# Tuning a minibinder against a DUF982 protein

The target is a DUF982 domain-containing protein from Pseudomonadota.

Target sequence: MNDRMFDSPVFIKNGNNFIQEIACLEDALEFLYEWPKPRRTPIYHTAVRACQHAFQSDYPLAFAKSAFEGFARSAKVLEELAVPPAWMTSRNSGHGGKVA

Starting minibinder: DDLRDELRKLAKKMSREDRKVFIDILINLLKVIAEAEDNGGESDDDADDLIFLLRLLKFIAKKNGAAKFKVFKRLKKMVKKVI

In silico complex, binder last:
């Protein structure tokens, strides 16, 4: 089982002024599986495939993270601040490890 | 189809797992291109999406020593037509 941590978390806008932290493959897959079906674009499917592949094998984690970021940007939910304040984040299982 | 032949040559250089990921991403790239053409062309969001998907495809090809294959010139050209 490979619930590997990203080298830095991906931050997702989750409502006004709230940021969700995606720190590992499990976080990313949970977010993707909850994404509404009518909004599942080709970019979405690419991110799912990349994250699933990295989860099932030692496929490069950076590839999966990059694919998830591309999805988040396309869906306009990517927070591009380097480190959001802690009060803005909604925590999942993985903390945002070292951002830098 | 010329593109199909180029893709076959590239696929021979890839591991089985990398081929599966590459083909899935390629299919999605082609879908985004087709959608951009159908919508009358350019959106900044579509351009970012297309460039990103190409980068992912080249990542996999580079992993397999195939980043300089002719197919990438073809794909880049197709992307430029809709940006």
């Amino acid at each position: 089982m490979n619930d590997r941590m990203f080298d830095s978390p991906v931050f997702i806008k989750n409502g006004n002024n709230f940021i969700q932290e995606i720190a590992c493959l499990e976080d990313a897959l949970e977010f993707l599986y909850e994404w509404p079906k009518p909004r599942r674009t080709p970019i979405y499917h690419t991110a799912v495939r990349a994250c699933q592949h990295a989860f099932q094998s030692d496929y490069p984690l950076a590839f999966a993270k990059s694919a998830f970021e591309g999805f988040a940007r396309s869906a306009k939910v990517l927070e591009e601040l380097a480190v959001p304040p802690a009060w803005m984040t909604s925590r999942n299982s993985g903390h945002g490890g070292k951002v830098a | 189809d010329d593109l199909r032949d180029e893709l076959r040559k590239l696929a021979k250089k890839m591991s089985r797992e990398d081929r599966k990921v590459f083909i899935d991403i390629l299919i999605n790239l082609l879908k985004v291109i087709a959608e951009a053409e159908d919508n009358g062309g350019e959106s900044d969001d579509d351009a970012d999406d297309l460039i990103f998907l190409l980068r992912l495809l080249k990542f996999i090809a580079k992993k397999n020593g195939a980043a300089k294959f002719k197919v990438f010139k073809r794909l880049k050209k197709m992307v430029k037509k809709v940006i």

All structures and effects on binding described here were predicted by computer, and none was measured.

## Step 1: I25Y/L53H/F59Y

I25Y/L53H/F59Y was predicted to be unfavorable for binding. In the starting binder, Ile25 on helix 2 lay against target Thr46 and Phe63. On helix 3, Leu53 met target Ile43 and Thr46, while Phe59 met target Pro60 and Phe63. The variant could not be placed reliably, perhaps because bulkier, more polar side chains suited this largely nonpolar surface poorly. The starting design remained the incumbent, the best design so far.

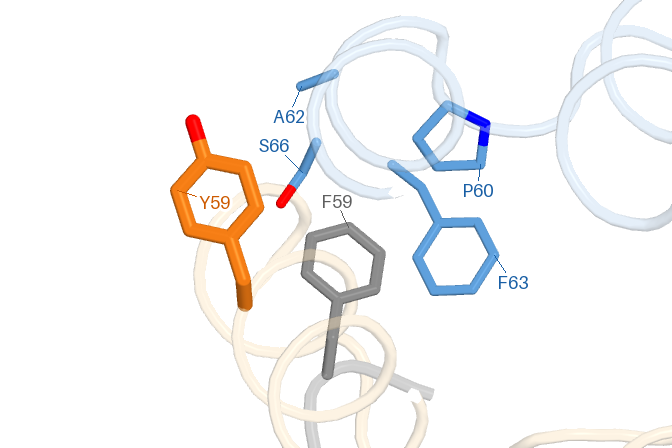
F59Y overlaid on the earlier pose, with the old side chain gray, the new one orange, and target Pro60, Ala62, Phe63 and Ser66 blue. In every panel, a dashed line is a polar contact in that particular model; some don't hold up in repeat predictions, and the text doesn't count them.

## Step 2: E17Q/I25V/N28E

The binder was modified through E17Q/I25V/N28E, and its predicted affinity fell. Binder Glu17 had rested against target His53, and binder Asn28 had hydrogen-bonded to target Thr46 and the backbone of Pro42. No dependable pose emerged. Glutamate cannot donate a hydrogen bond as asparagine does, and valine offers less surface than isoleucine, so either may have contributed. The mutations were dropped.

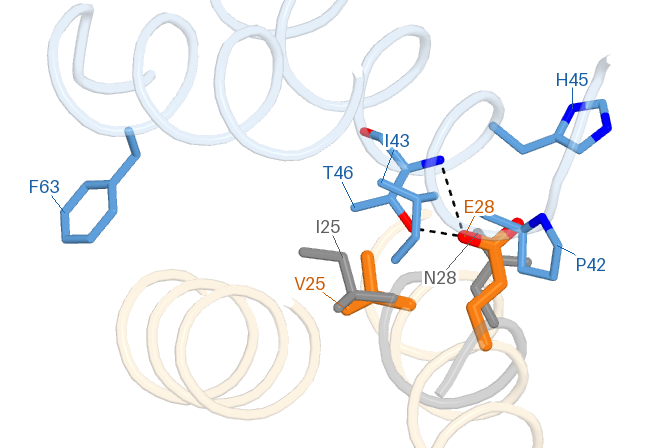
N28E and I25V with target Pro42, Ile43, His45, Thr46 and Phe63.

## Step 3: K63R

The K63R variant was predicted to bind more strongly than the incumbent. Lys63, on binder helix 3, had touched target Tyr59 and Pro60, whereas arginine touched only Pro60. Binder Glu17 also lost its contact with target His53, so the contacts do not explain the gain. K63R was carried forward.

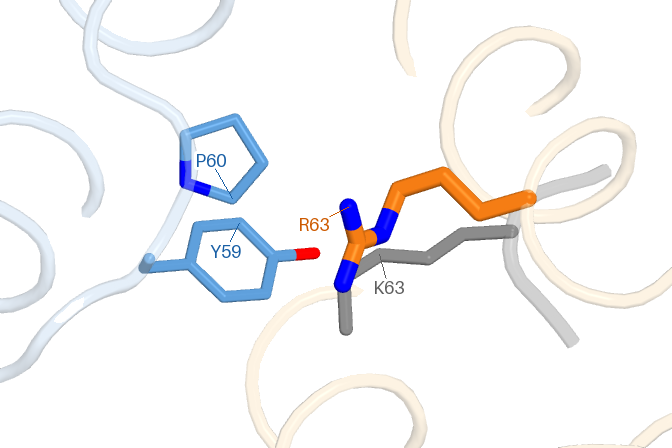
K63R beside target Tyr59 and Pro60.

## Step 4: F52Q

With F52Q, the binder was expected to bind the target far more readily. Phe52, on binder helix 3, had lain across target Ser66, Ala67 and Gly70. Glutamine kept the Gly70 contact, reached target Ile43, and hydrogen-bonded to both the side chain and backbone of Ser66. Binder Phe59 also picked up contact with target Pro60.

The amide probably satisfied polar groups that the ring could only cover, a reminder that an interface position need not be hydrophobic. F52Q joined K63R in the incumbent.

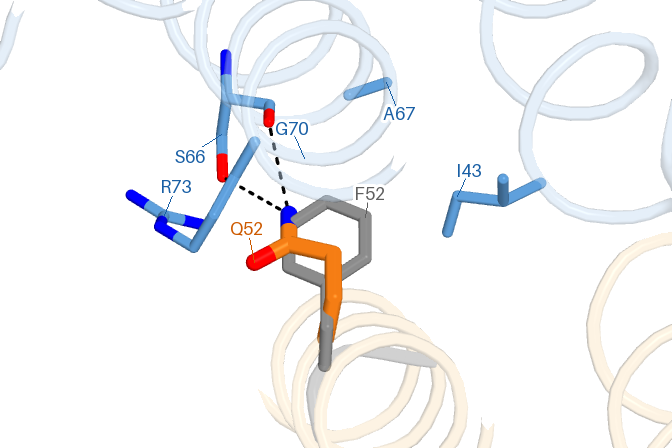
F52Q with target Ile43, Ser66, Ala67, Gly70 and Arg73.

## Step 5: D18Y/I25L/L56K

Against the incumbent, the computed outcome of D18Y/I25L/L56K was strongly negative for binding. Binder Asp18 had hydrogen-bonded to target Tyr59, and binder Leu56 had nestled against target Phe63, Ser66 and Ala67. The variant had no trustworthy pose and was discarded. Burying a lysine's charge beside Phe63 is a plausible cost, though it could not be separated from the other mutations.

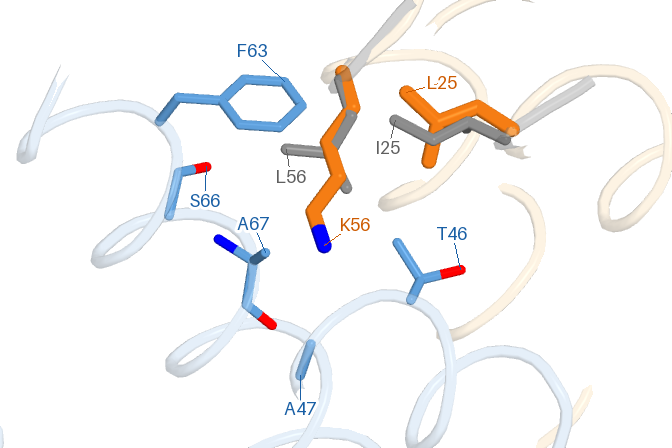
L56K and I25L overlaid on the earlier pose, near target Thr46, Phe63, Ser66 and Ala67.

## Step 6: L56I

The L56I mutant was expected to bind far less avidly than the incumbent, and was not kept. Leucine had fitted against target Phe63, Ser66 and Ala67, but with isoleucine the binder could not be positioned with confidence. The two residues match in size, yet isoleucine branches closer to the backbone. This position therefore seems to depend on shape as well as hydrophobicity.

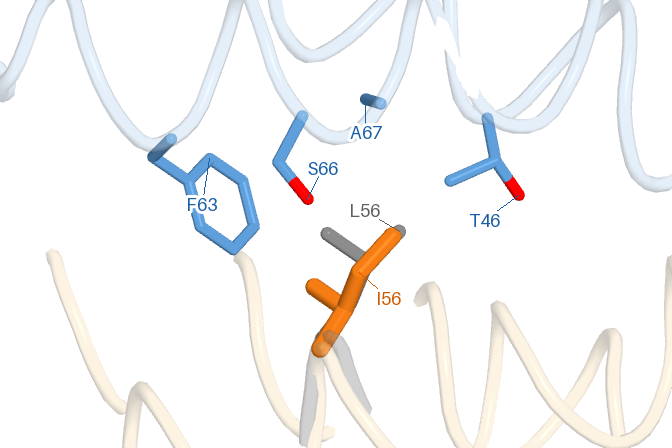
L56I overlaid on the earlier pose, near target Thr46, Phe63, Ser66 and Ala67.

## Step 7: D18S/V21W/R63N

D18S/V21W/R63N was predicted to be highly unfavorable for binding. In the incumbent, Asp18 bonded to target Tyr59, Val21 sat among target His53, Tyr59 and Phe63, and Arg63 leaned on target Pro60. The variant's placement was uncertain. Tryptophan may have crowded the aromatic cluster, while the smaller serine and asparagine may have lost hold of the target loop. The incumbent stood.

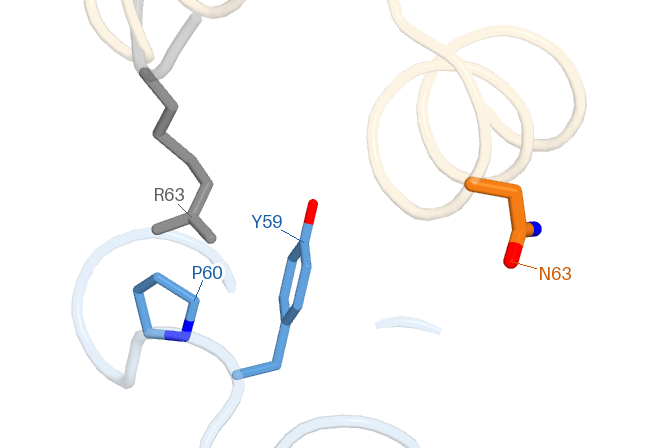
R63N overlaid on the earlier pose, beside target Tyr59 and Pro60.

## Step 8: N28D/E35L/D48S

When the binder was changed through N28D/E35L/D48S, its modelled affinity rose. On helix 2, Asp28 gave up asparagine's hydrogen bond to the backbone of target Pro42, but kept the bond to Thr46 and added a salt bridge with Arg49. Binder Leu35 settled against Pro42, which glutamate had only grazed. On helix 3, Ser48 brushed target Arg73, where aspartate had made no lasting contact. Binder Asp24 also gained a backbone hydrogen bond to target Arg49.

Both charge pairing and nonpolar cover for the proline could have helped, but neither was tested alone. All three mutations entered the incumbent.

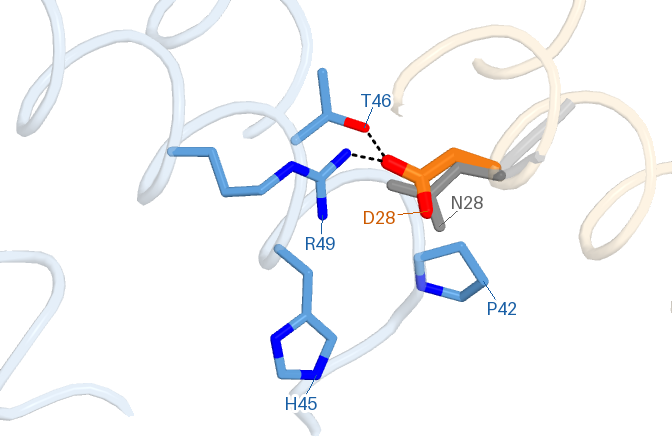
N28D with target Pro42, His45, Thr46 and Arg49.

## Step 9: V21F/L26K/D45Q

The V21F/L26K/D45Q variant was predicted to bind much less strongly than the incumbent. Binder Phe21 reached beyond valine's partners, target Tyr59 and Phe63, to Arg49, Ala50 and His53. Binder Gln45 exchanged a salt bridge with target Lys76 for hydrogen bonds to Ser74, and position 26 made no persistent contact before or after. Elsewhere, binder Glu17 and Leu35 lost their packing, and Asp24 its backbone bond. The new contacts apparently did not repay these losses, and the variant was set aside.

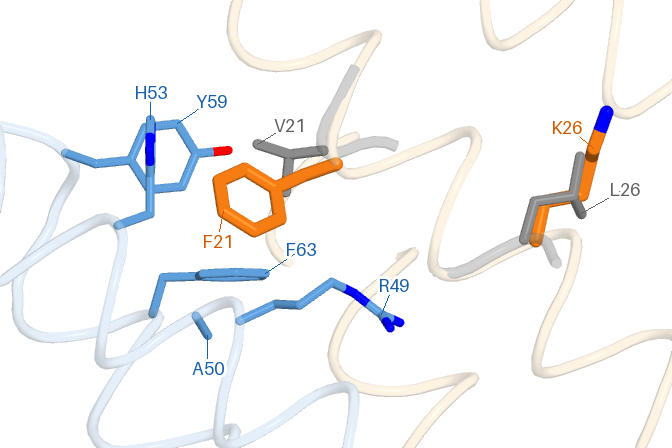
V21F and L26K with target Arg49, Ala50, His53, Tyr59 and Phe63.

## Step 10: V21F/D24P/D45Q

Carrying V21F/D24P/D45Q, the binder was expected to engage the target far less readily. Its Phe21 and Gln45 behaved as in the previous step. Binder Pro24 still touched target Arg49, but without aspartate's salt bridge or backbone hydrogen bond. Binder Ile25 also left target Phe63, and binder Asp28 lost its bond to target Thr46. Besides removing a charge, proline may have distorted helix 2. The incumbent was retained.

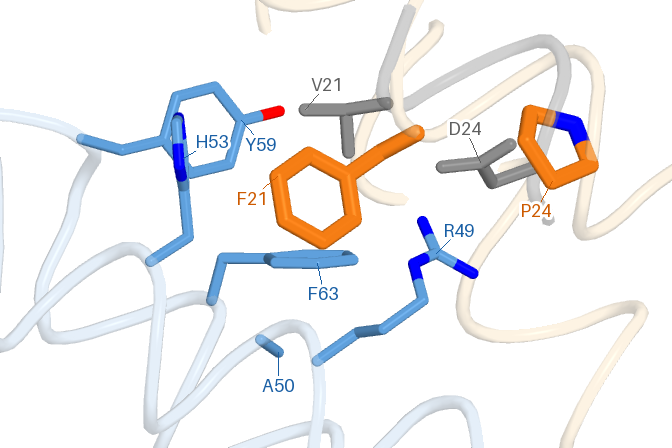
V21F and D24P with target Arg49, Ala50, His53, Tyr59 and Phe63.

## Step 11: F59L

Compared with the incumbent, F59L was computed to be negative for binding. The binder's phenylalanine had spanned target Pro60, Ala62 and Phe63, whereas leucine reached only Phe63. Farther away, binder Gln52 gained packing against target Arg73 but lost its bond to the Ser66 backbone, and binder Leu35 parted from target Pro42. A broad ring seems to cover this patch better than a smaller aliphatic group, and Phe59 stayed.

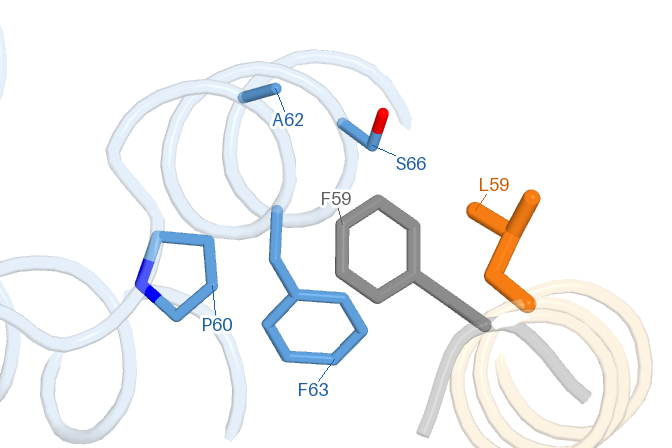
F59L with target Pro60, Ala62, Phe63 and Ser66.

## Step 12: V21F

The V21F mutant was expected to bind less avidly than the incumbent. The ring gained target Arg49, Ala50 and His53 and kept Tyr59, but lost valine's contact with Phe63. Meanwhile, binder Asp24 lost both its salt bridge and its backbone bond to Arg49. The larger side chain thus touched more of the target, apparently at the expense of a neighbor's polar interactions. Val21 was kept.

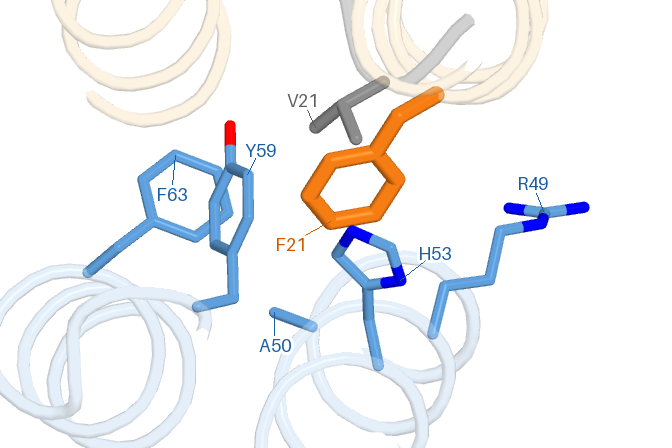
V21F among target Arg49, Ala50, His53, Tyr59 and Phe63.

## Step 13: V21F/D45Q/F59L

V21F/D45Q/F59L was predicted to be very unfavorable for binding. Binder Phe21 again missed target Phe63, Leu59 only skimmed target Phe63 and Ser66, and binder Ile25 lost Phe63 as well. Binder Gln45 again traded target Lys76 for Ser74. Two of these mutations had each been harmful alone, so their costs may have accumulated, leaving the share of D45Q unknown. Nothing was carried forward.

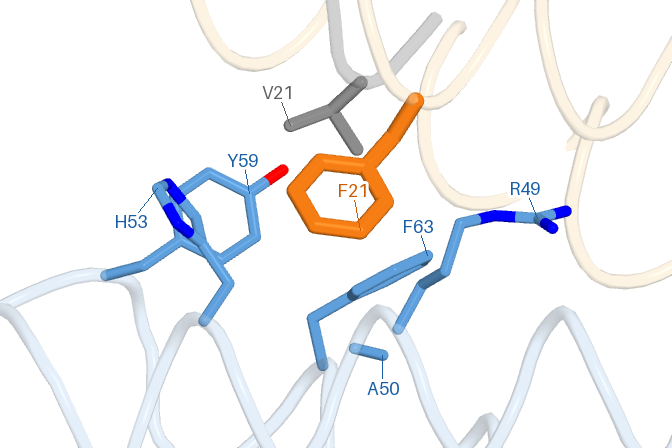
V21F in the triple mutant, with target Arg49, Ala50, His53, Tyr59 and Phe63.

## Step 14: D18Y/S48D/L56W

The binder was altered through D18Y/S48D/L56W, and its predicted affinity fell steeply. Binder Tyr18 lay against target Pro60 instead of bonding to Tyr59, and binder Asp48 lost serine's faint contact with target Arg73. Binder Trp56 spread over target Ile43, Thr46, Phe63, Ala67 and Gly70 and bonded to the Ser66 backbone. The whole binder shifted, and its Glu17 lost target His53 and Tyr59. Tryptophan's bulk may have forced that movement, though it was not tested alone. The incumbent held.

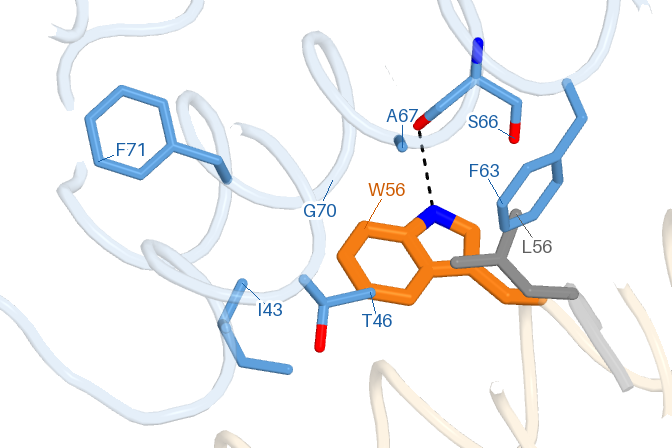
L56W with target Ile43, Thr46, Phe63, Ser66, Ala67 and Gly70.

## Step 15: Q52T/R55E/F59Y

The Q52T/R55E/F59Y variant was predicted to bind about as strongly as the incumbent. Binder Thr52 still touched target Ile43 and Gly70 but lacked glutamine's hydrogen bonds to Ser66 and Arg73. R55E removed a positive charge from beside target Arg73 without forming a stable contact. The binder's new Tyr59 retained target Pro60 and Phe63 but not Ala62. Relief of repulsion may have offset the lost bonds. The incumbent was unchanged.

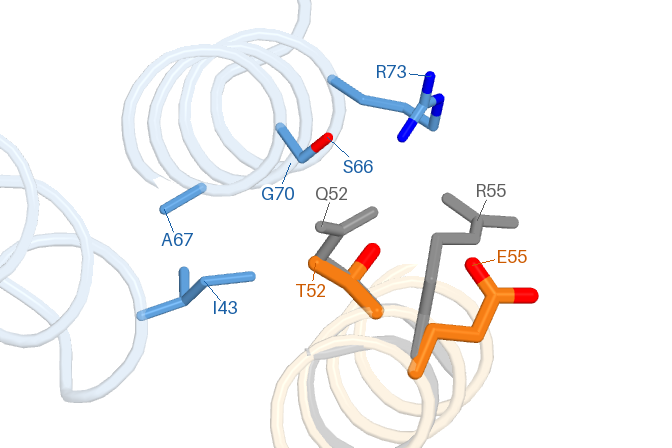
Q52T and R55E with target Ile43, Ser66, Ala67, Gly70 and Arg73.

## Step 16: L35M/Q52N/R63M

With L35M/Q52N/R63M, the binder was expected to bind much less readily. Its Leu35 and Arg63 had rested on target Pro42 and Pro60, respectively, and its Gln52 had bonded to target Ser66 and Arg73. The variant lacked a reliable pose and was dropped. Asparagine may have been too short for those bonds, but the previous variant lost them at no net cost, so that alone is an incomplete explanation.

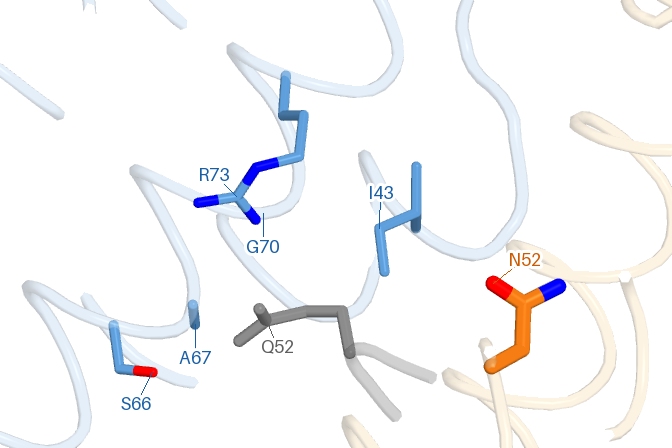
Q52N overlaid on the earlier pose, near target Ile43, Ser66, Gly70 and Arg73.

## Step 17: D18Q/I25A/I60F

Relative to the incumbent, the computed effect of D18Q/I25A/I60F was strongly negative for binding. Binder Ile25 and Ile60 had both pressed against target Phe63, and binder Asp18 had bonded to target Tyr59. No convincing arrangement was found for the variant. Shrinking one isoleucine and enlarging the other may have spoiled the fit around Phe63, although D18Q could also have mattered. The mutations were not adopted.

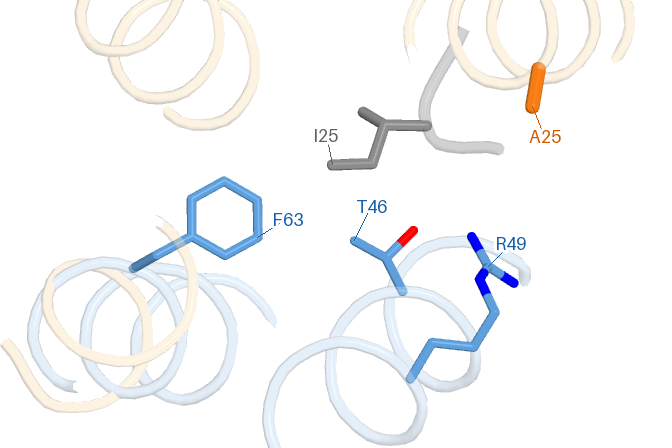
I25A overlaid on the earlier pose, near target Thr46, Arg49 and Phe63.

## The resulting design

The best design was the incumbent from step 8, carrying N28D/E35L/D48S/F52Q/K63R. It was predicted to bind far better than the starting design, and its interface was modelled with confidence.

Final sequence: DDLRDELRKLAKKMSREDRKVFIDILIDLLKVIALAEDNGGESDDDASDLIQLLRLLKFIAKRNGAAKFKVFKRLKKMVKKVI

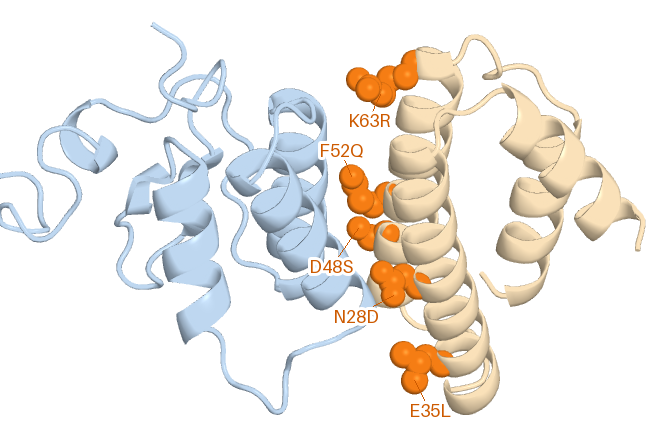
The final complex, with the target pale blue, the binder pale orange and the side chains that differ from the start as orange spheres.

## What this target wants from a binder

The predictions favor a closely fitted nonpolar core around target Phe63, formed by binder Val21, Ile25, Leu56, Phe59 and Ile60, with Leu53 covering target Ile43 and Thr46. Single mutations gave the clearest preferences: valine over phenylalanine at binder position 21, phenylalanine over leucine at 59, and especially leucine over isoleucine at 56.

Around that core, they favor well-matched polar side chains. Glutamine at binder position 52, within bonding reach of target Ser66, brought a large predicted gain over phenylalanine, and arginine was preferred to lysine at 63. The best design also paired binder Asp24 and Asp28 with target Arg49, Asp45 with target Lys76, and Asp18 with target Tyr59, while its nonpolar Leu35 covered target Pro42. These positions were changed only in combinations, so their individual worth is less certain.

The predictions argue against bulky rings at binder position 21 and, more tentatively, against charge or extra bulk at 56, proline at 24, and removal of the acids that pair with the target's basic residues. Added contacts tended not to pay when they displaced existing ones.